Scientist: The target is a DUF1488 family protein from an unclassified Caballeronia, possibly just one domain of it.

Its sequence: MELPINQPPLRLTKRGVEFSVMRNNQSIACVMKIEALQQFFWLEPSAADQRILRCFLDGRARIFAVAERKTPICSDNSILLTAKDFRRH

The starting nanobody: QVQLVESGGGLVQAGGSLRLSCAASGIDIRYSDMAWYRQDPGKQRALVARIDINGRTSYDDSVKGRFTISRDNAKNTVHLQMNSLKPEDTAVYYCNAYDYLDSQEYWGQGTQVTVSS

Predicted starting complex, target first:
Amino acid sequence: MELPINQPPLRLTKRGVEFSVMRNNQSIACVMKIEALQQFFWLEPSAADQRILRCFLDGRARIFAVAERKTPICSDNSILLTAKDFRRH
Amino acid sequence: QVQLVESGGGLVQAGGSLRLSCAASGIDIRYSDMAWYRQDPGKQRALVARIDINGRTSYDDSVKGRFTISRDNAKNTVHLQMNSLKPEDTAVYYCNAYDYLDSQEYWGQGTQVTVSS
Repeated sequence: MELPINQPPLRLTKRGVEFSVMRNNQSIACVMKIEALQQFFWLEPSAADQRILRCFLDGRARIFAVAERKTPICSDNSILLTAKDFRRH
Repeated sequence: QVQLVESGGGLVQAGGSLRLSCAASGIDIRYSDMAWYRQDPGKQRALVARIDINGRTSYDDSVKGRFTISRDNAKNTVHLQMNSLKPEDTAVYYCNAYDYLDSQEYWGQGTQVTVSS
């Protein structure tokens, strides 16, 4: 699991937590939806921004593992992580 | 209030060792990338060593094999073990933190390292 060496900040936007992963020497843009953090990472409702980012970072090993396996969206080469991505098989 | 306080600098003979420490307060370095920079007179600060939140390290080529950066998240400290010191290592060394929770960069006051021949 790896954050990029030239560290773009984590950003909380209307879309969720925006971050990047390195795959095959390429930086791939990712978004983690807040509802996934709520359902699978114990994020409370109406959490403040820093609490949301802390939740994401505490779960980063699992989140990055999922992001590294998921196929990017063809139109913008990005990965959207939703609650579906964290359900067990 | 965030503070980074360096210690462990000083005067040492070539071939000797020093261990720099950086004590952080006001941030939790579990959520920070930590680094050591050096500054020569009249120059910009240059990266010496970095350790990210996952424990991955990187080093300037001039110090690889001689310097080791480490973090102790429980004590909220970062260290730079400096071995086989050369006169060219003489500089002011700064602790640096980038905190992912507030998206802010922090700097210590600097500590002087002087290596005599």

Where do they meet?

Colleague: On a helical stretch of the target carrying Leu53, Arg54, Leu57, Asp58 and Arg60, and a loop near its N-terminus. Numbering is sequential along each chain. All structures and binding effects here are computed predictions, not measurements.

Scientist: Binder Tyr31 lies against target Arg54, Leu57 and Asp58, hydrogen-bonding to the last. Binder Leu101 rests on target Leu53 and Arg54, and Ser103 grazes target Leu10. After Tyr31→Phe, Leu101→Phe and Ser103→Asn, does binding go down?

Colleague: Yes, predicted binding falls sharply, with no reliable placement on the target. Losing the hydroxyl that could bond to Asp58 may matter, as may the extra bulk at 101.

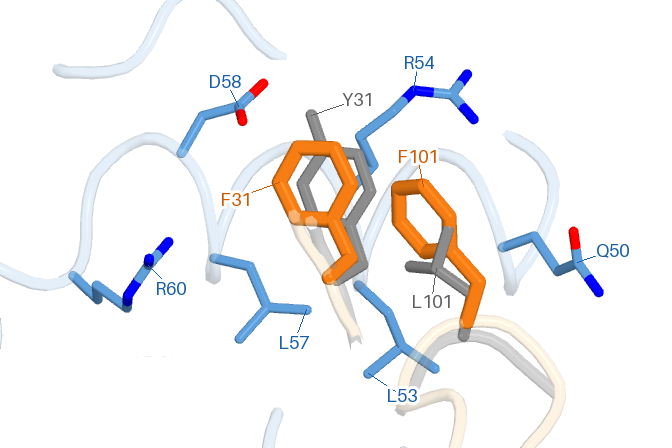
Tyr31→Phe and Leu101→Phe are overlaid on the parent's pose near target Leu53 and Asp58, with old side chains gray, new ones orange and target residues blue. These views use one predicted model apiece and draw its polar contacts as dashes; the text follows the consensus of the predictions, so the two can differ.

Scientist: At the same helix contacts, do Tyr31→Arg and Leu101→Ala raise, lower or preserve binding?

Colleague: They lower it greatly in the prediction, and no clear pose emerges. Arginine may be repelled by target Arg54, while alanine offers little hydrophobic surface.

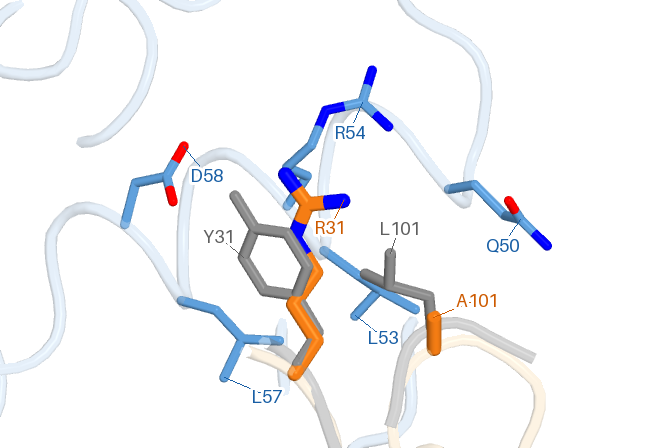
Tyr31→Arg and Leu101→Ala are overlaid near target Leu53, Arg54 and Asp58.

Scientist: Binder Arg30 brushes target Arg60, and Tyr100 sits against target Leu3 and Leu10. What is your best estimate for Arg30→Lys, Tyr31→Lys and Tyr100→Asn?

Colleague: Much weaker binding, by this estimate, with no dependable pose. Replacing both rings with polar side chains probably strips away packing.

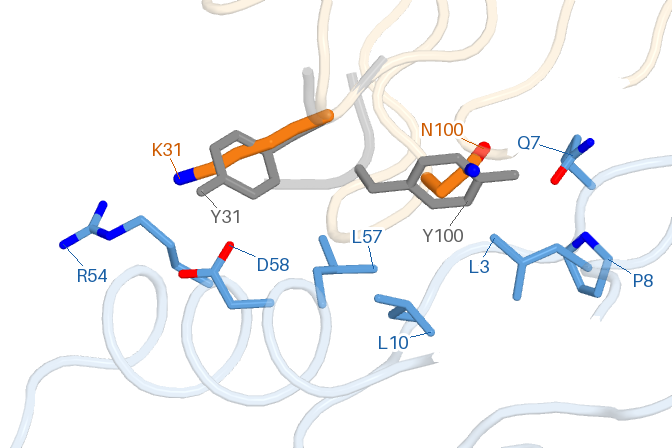
Tyr100→Asn and Tyr31→Lys are overlaid near target Leu10 and Leu57.

Scientist: Binder Tyr98 has no steady contact. Does Tyr98→His, with Arg30→Asp beside target Arg60 and Leu101→Ile on the helix, damage the interface?

Colleague: No, binding is predicted to benefit, and this design becomes the parent for further changes. The pose shifts: binder Asp30 gains a salt bridge and backbone hydrogen bond to target Arg60, while binder Asn54 loses its bond there. Ile101 covers target Gln50 and Leu57 as well as Leu53 and Arg54. Complementary charge and broader packing may both help.

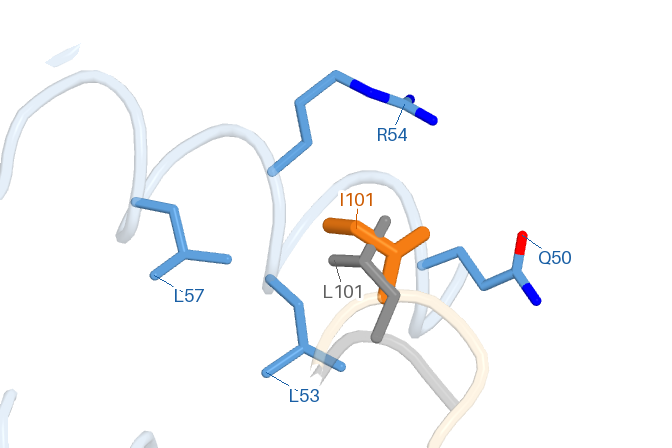
Leu101→Ile is shown with target Gln50, Leu53, Arg54 and Leu57.

Scientist: Binder Tyr31 keeps its helix contacts, Tyr100 rests on target Leu10, and Asp102 skims target Gln50. What do Tyr31→Leu, Tyr100→Leu and Asp102→Val do to affinity?

Colleague: They cut predicted affinity heavily, leaving the pose uncertain. Hydrophobicity alone may be no substitute for tyrosine's flat ring and hydroxyl.

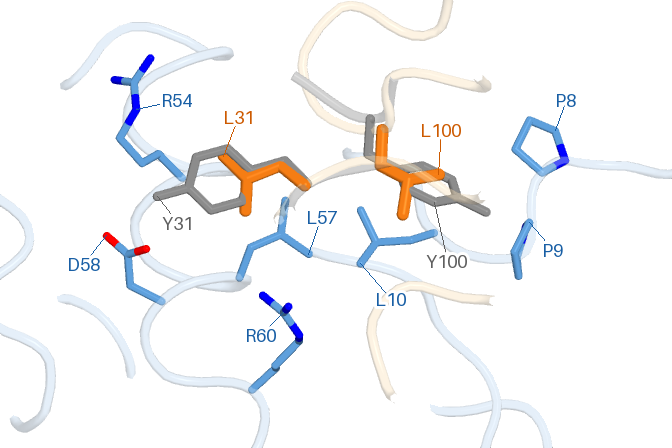
Tyr31→Leu and Tyr100→Leu are overlaid near target Leu10, Leu57 and Asp58.

Scientist: Binder Asp33 and Arg50 lack steady contacts. After Asp33→Tyr and Arg50→Pro, does binding go down?

Colleague: No, predicted binding goes up, making this the new parent. In a shifted pose, Tyr33 lies along target Asn6, Gln7 and Pro8 and hydrogen-bonds to the backbone of target Ile5, a residue Pro50 also touches. Binder His98 meets target Gln7, and Tyr100 bonds to target Pro8's backbone. Fuller engagement of the loop probably explains the gain.

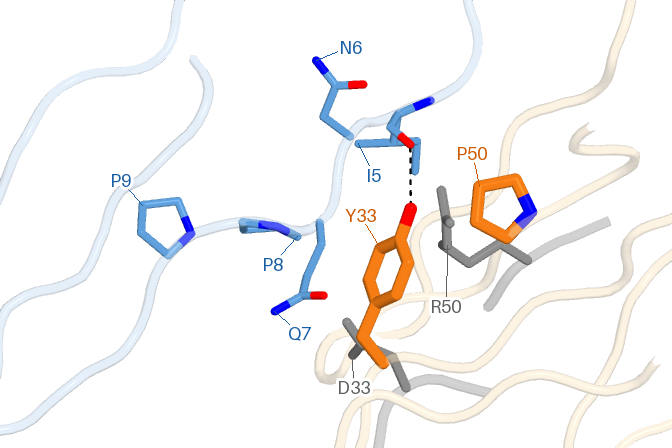
Asp33→Tyr and Arg50→Pro appear beside target Ile5 through Pro9.

Scientist: With binder Tyr33 on the loop and Ile101 on the helix, do the reversals Tyr33→Asp and Ile101→Leu raise, lower or preserve binding?

Colleague: They lower modelled binding greatly. The pose moves, Asp33 hardly reaches the loop, and Leu101 covers only target Leu53 and Arg54. Binder Tyr100 loses its hydrogen bond, though Asn54 regains its own. Reduced packing on both surfaces is the likely cost.

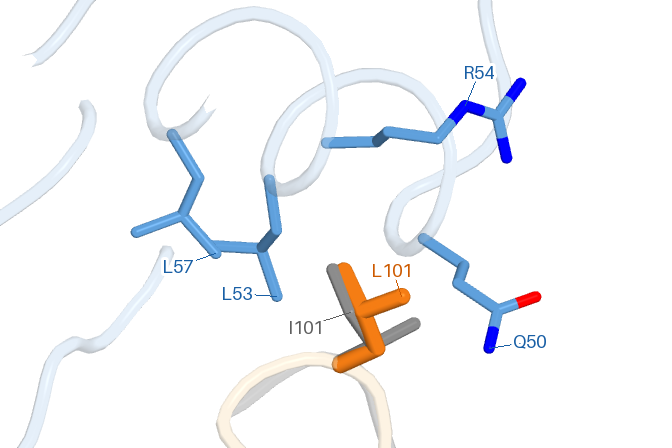
Ile101→Leu is shown with target Gln50, Leu53, Arg54 and Leu57.

Scientist: Binder Asn54 grazes target Arg60 and Phe64. What is your estimate for Asn54→Asp with Tyr33→Ser at the loop?

Colleague: Far weaker binding, as computed. Ser33 only brushes target Gln7, and binder Tyr100 loses its hydrogen bond. Asp54 forms a salt bridge with target Arg60, but binder Asp30 loses its bonds there, so the new acid seems merely to replace the old.

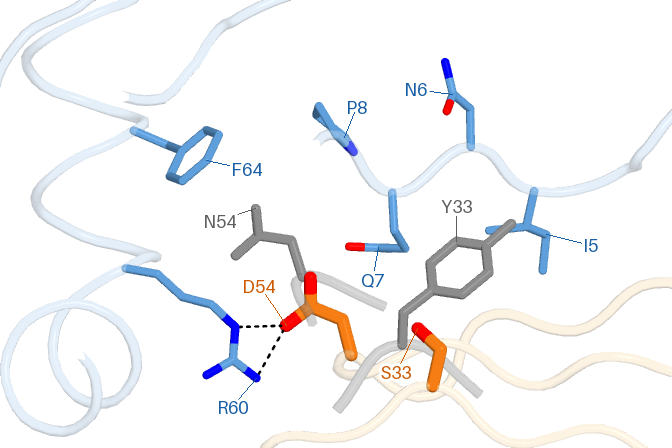
Tyr33→Ser and Asn54→Asp appear with target Gln7, Arg60 and Phe64.

Scientist: Binder Pro50 touches target Ile5, while His98 touches and hydrogen-bonds to target Gln7. Do Pro50→Arg and His98→Tyr damage the interface?

Colleague: No, binding is predicted to hold, and the parent stays. The pose shifts, Tyr98 rests on target Gln7, and Arg50 grazes target Asn6. Binder Tyr33 loses its Ile5 bond and Asn6 packing. Neither proline nor histidine appears essential.

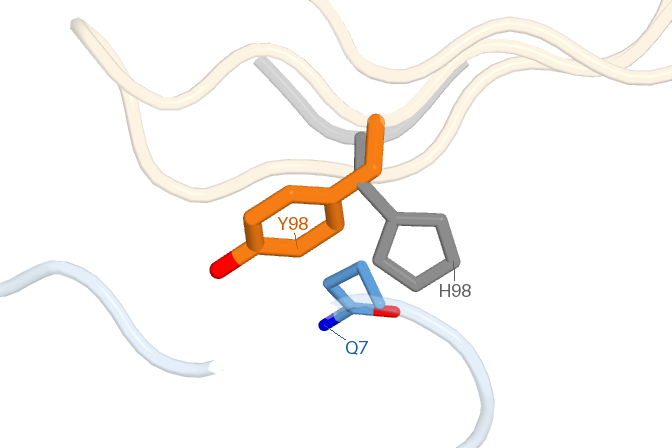
His98→Tyr is shown beside target Gln7.

Scientist: Binder Tyr33 and Tyr100 both hydrogen-bond to the target loop's backbone. What do Tyr33→Phe and Tyr100→Phe do to affinity?

Colleague: They reduce predicted affinity steeply. Phe33 still touches target Gln7, and Phe100 target Leu10, but the bonds vanish. Only hydroxyls are removed, so at least one probably matters.

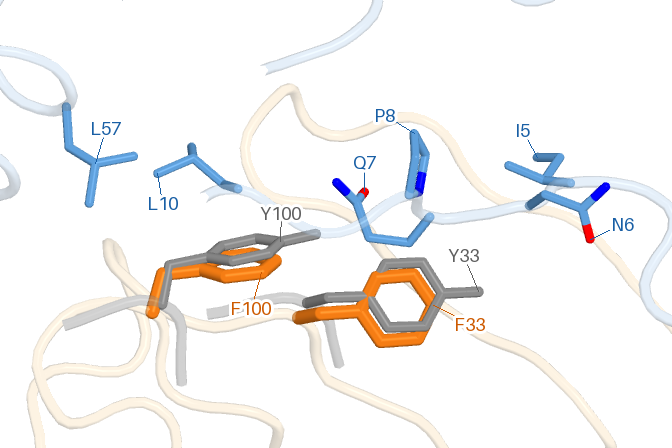
Tyr100→Phe and Tyr33→Phe appear with target Ile5, Gln7, Pro8 and Leu10.

Scientist: Binder Asp30 pairs with target Arg60. Binder Ile53 lies against target Arg60 and Phe64, with a backbone bond to the arginine. After Asp30→Asn and Ile53→Glu, does binding go down?

Colleague: Yes, predicted binding drops. Asn30 hydrogen-bonds to Arg60 without a salt bridge, and Glu53 keeps the backbone bond but packs against target Leu57 instead. Some loop contacts also go. Lost charge pairing and poorer hydrophobic fit could both contribute.

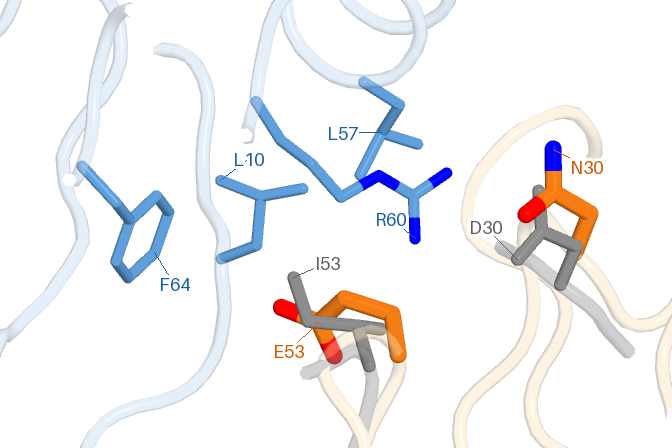
Ile53→Glu and Asp30→Asn appear with target Leu57, Arg60 and Phe64.

Scientist: Binder Ser58 rests on target Pro4. Does Ser58→Val, with Asp30→Gln at the salt bridge, raise, lower or preserve binding?

Colleague: The pair lowers expected binding. Val58 reaches target Leu3 and Ile5, but Gln30 scarcely meets target Arg60. The new packing apparently cannot repay the lost bonds.

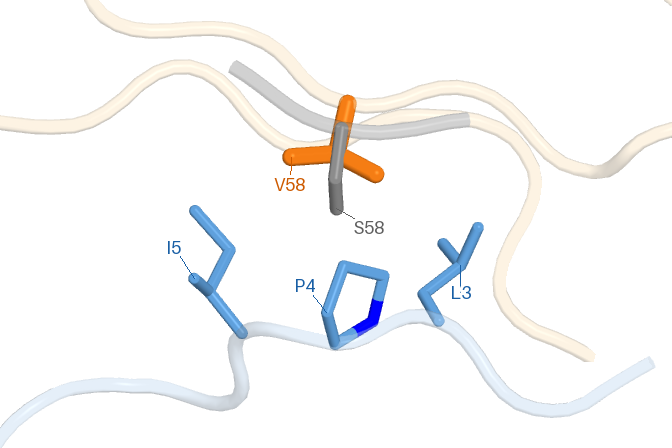
Ser58→Val is shown with target Leu3, Pro4 and Ile5.

Scientist: What is your estimate for Pro50→Thr and Ser58→Thr, where the parent touches target Ile5 and Pro4?

Colleague: Stronger binding, by this prediction, and the design becomes the parent. Neither threonine makes steady contact, and binder Tyr33 loses its bond to target Ile5, so the contacts do not explain the gain.

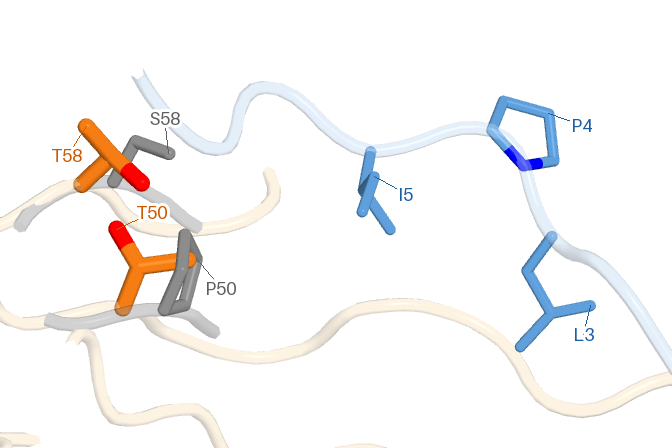
Ser58→Thr and Pro50→Thr appear with target Leu3, Pro4 and Ile5.

Scientist: Binder Ile53 still sits against target Arg60 and Phe64, and His98 bonds to target Gln7. Do Ile53→Thr and His98→Glu damage the interface?

Colleague: Yes, predicted binding suffers badly, with no convincing pose. Threonine may be too small and polar for that patch, and glutamate has no ring to lay against Gln7.

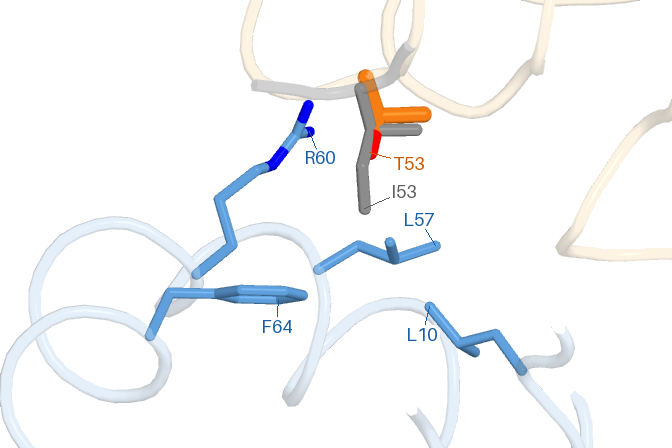
Ile53→Thr is overlaid near target Arg60 and Phe64.

Scientist: Binder Tyr33 now covers target Gln7 and Pro8, while Tyr100 bonds to target Pro8 and touches Leu10. What do Tyr33→Leu and Tyr100→Arg do to affinity?

Colleague: They lower computed affinity greatly. Leu33 and binder Leu47 meet target Ile5, Arg100 keeps only the Leu10 packing, and binder Ile53 leaves target Phe64. The tyrosines seem to fit this loop better.

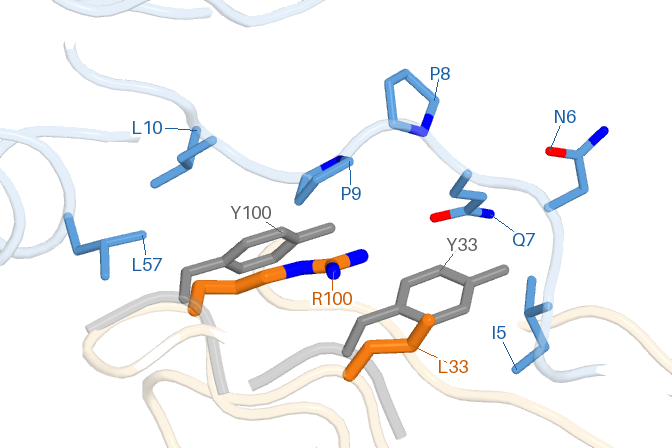
Tyr100→Arg and Tyr33→Leu appear with target Ile5, Pro8 and Leu10.

Scientist: Binder Tyr31 still bonds to target Asp58, and Ile53 touches target Phe64. After Tyr31→Trp and Ile53→Thr, does binding go down?

Colleague: Yes, sharply in the prediction, and the placement is unresolved. Tryptophan may be too bulky, but threonine at 53 could also be responsible.

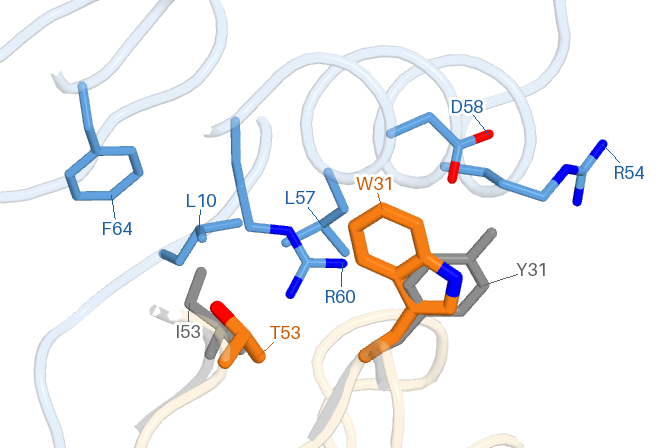
Tyr31→Trp and Ile53→Thr are overlaid near target Asp58, Arg60 and Phe64.

Scientist: Take Tyr33→His and Tyr100→Asp on the loop, with Ile53→Val against target Arg60 and Phe64. Do they raise, lower or preserve binding?

Colleague: They lower predicted binding substantially. The pose shifts, His33 has no steady contact, and Asp100 touches target Leu10 without bonding to Pro8. Val53 keeps only the backbone bond to target Arg60. The smaller side chains probably leave the interface underfilled.

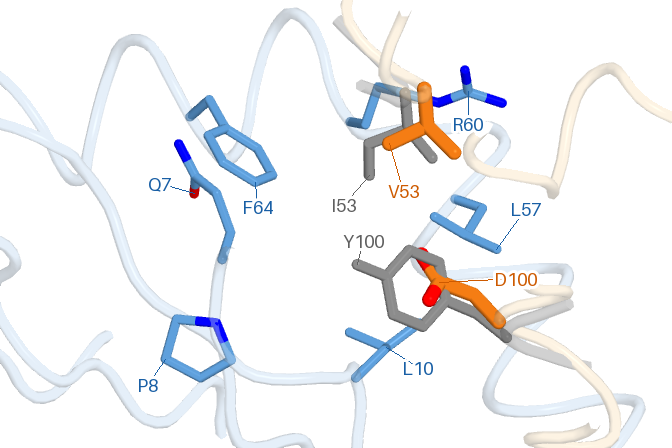
Tyr100→Asp and Ile53→Val appear with target Pro8, Leu10, Arg60 and Phe64.

Scientist: Which design is best overall?

Colleague: The one carrying Arg30→Asp, Asp33→Tyr, Arg50→Thr, Ser58→Thr, Tyr98→His and Leu101→Ile. It is predicted to bind far better than the start, with a confidently modelled interface.

Its sequence: QVQLVESGGGLVQAGGSLRLSCAASGIDIDYSYMAWYRQDPGKQRALVATIDINGRTTYDDSVKGRFTISRDNAKNTVHLQMNSLKPEDTAVYYCNAHDYIDSQEYWGQGTQVTVSS

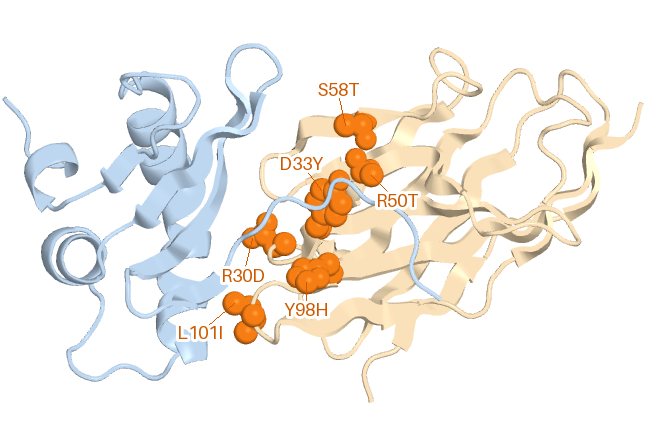
The final complex shows the target in pale blue, the binder in pale orange and side chains that differ from the start as orange spheres.

Scientist: What does this target want from a binder?

Colleague: On the helical stretch, the predictions favor an acid at binder position 30 facing target Arg60, and Tyr31 against target Arg54, Leu57 and Asp58. They favor branched, hydrophobic isoleucine at 53, against target Arg60 and Phe64, and at 101, across target Gln50, Leu53, Arg54 and Leu57.

On the loop, they favor binder Tyr33 over target Gln7 and Pro8, and Tyr100 resting on target Leu10 while bonding to Pro8's backbone. Histidine or tyrosine seems acceptable at 98, and the threonines at 50 and 58 help as a pair for unclear reasons.

They argue against replacing the tyrosines at 31, 33 and 100, even with other aromatics, neutralizing Asp30, or making Ile53 smaller or polar. These changes all come in combinations, so each position's share remains an inference.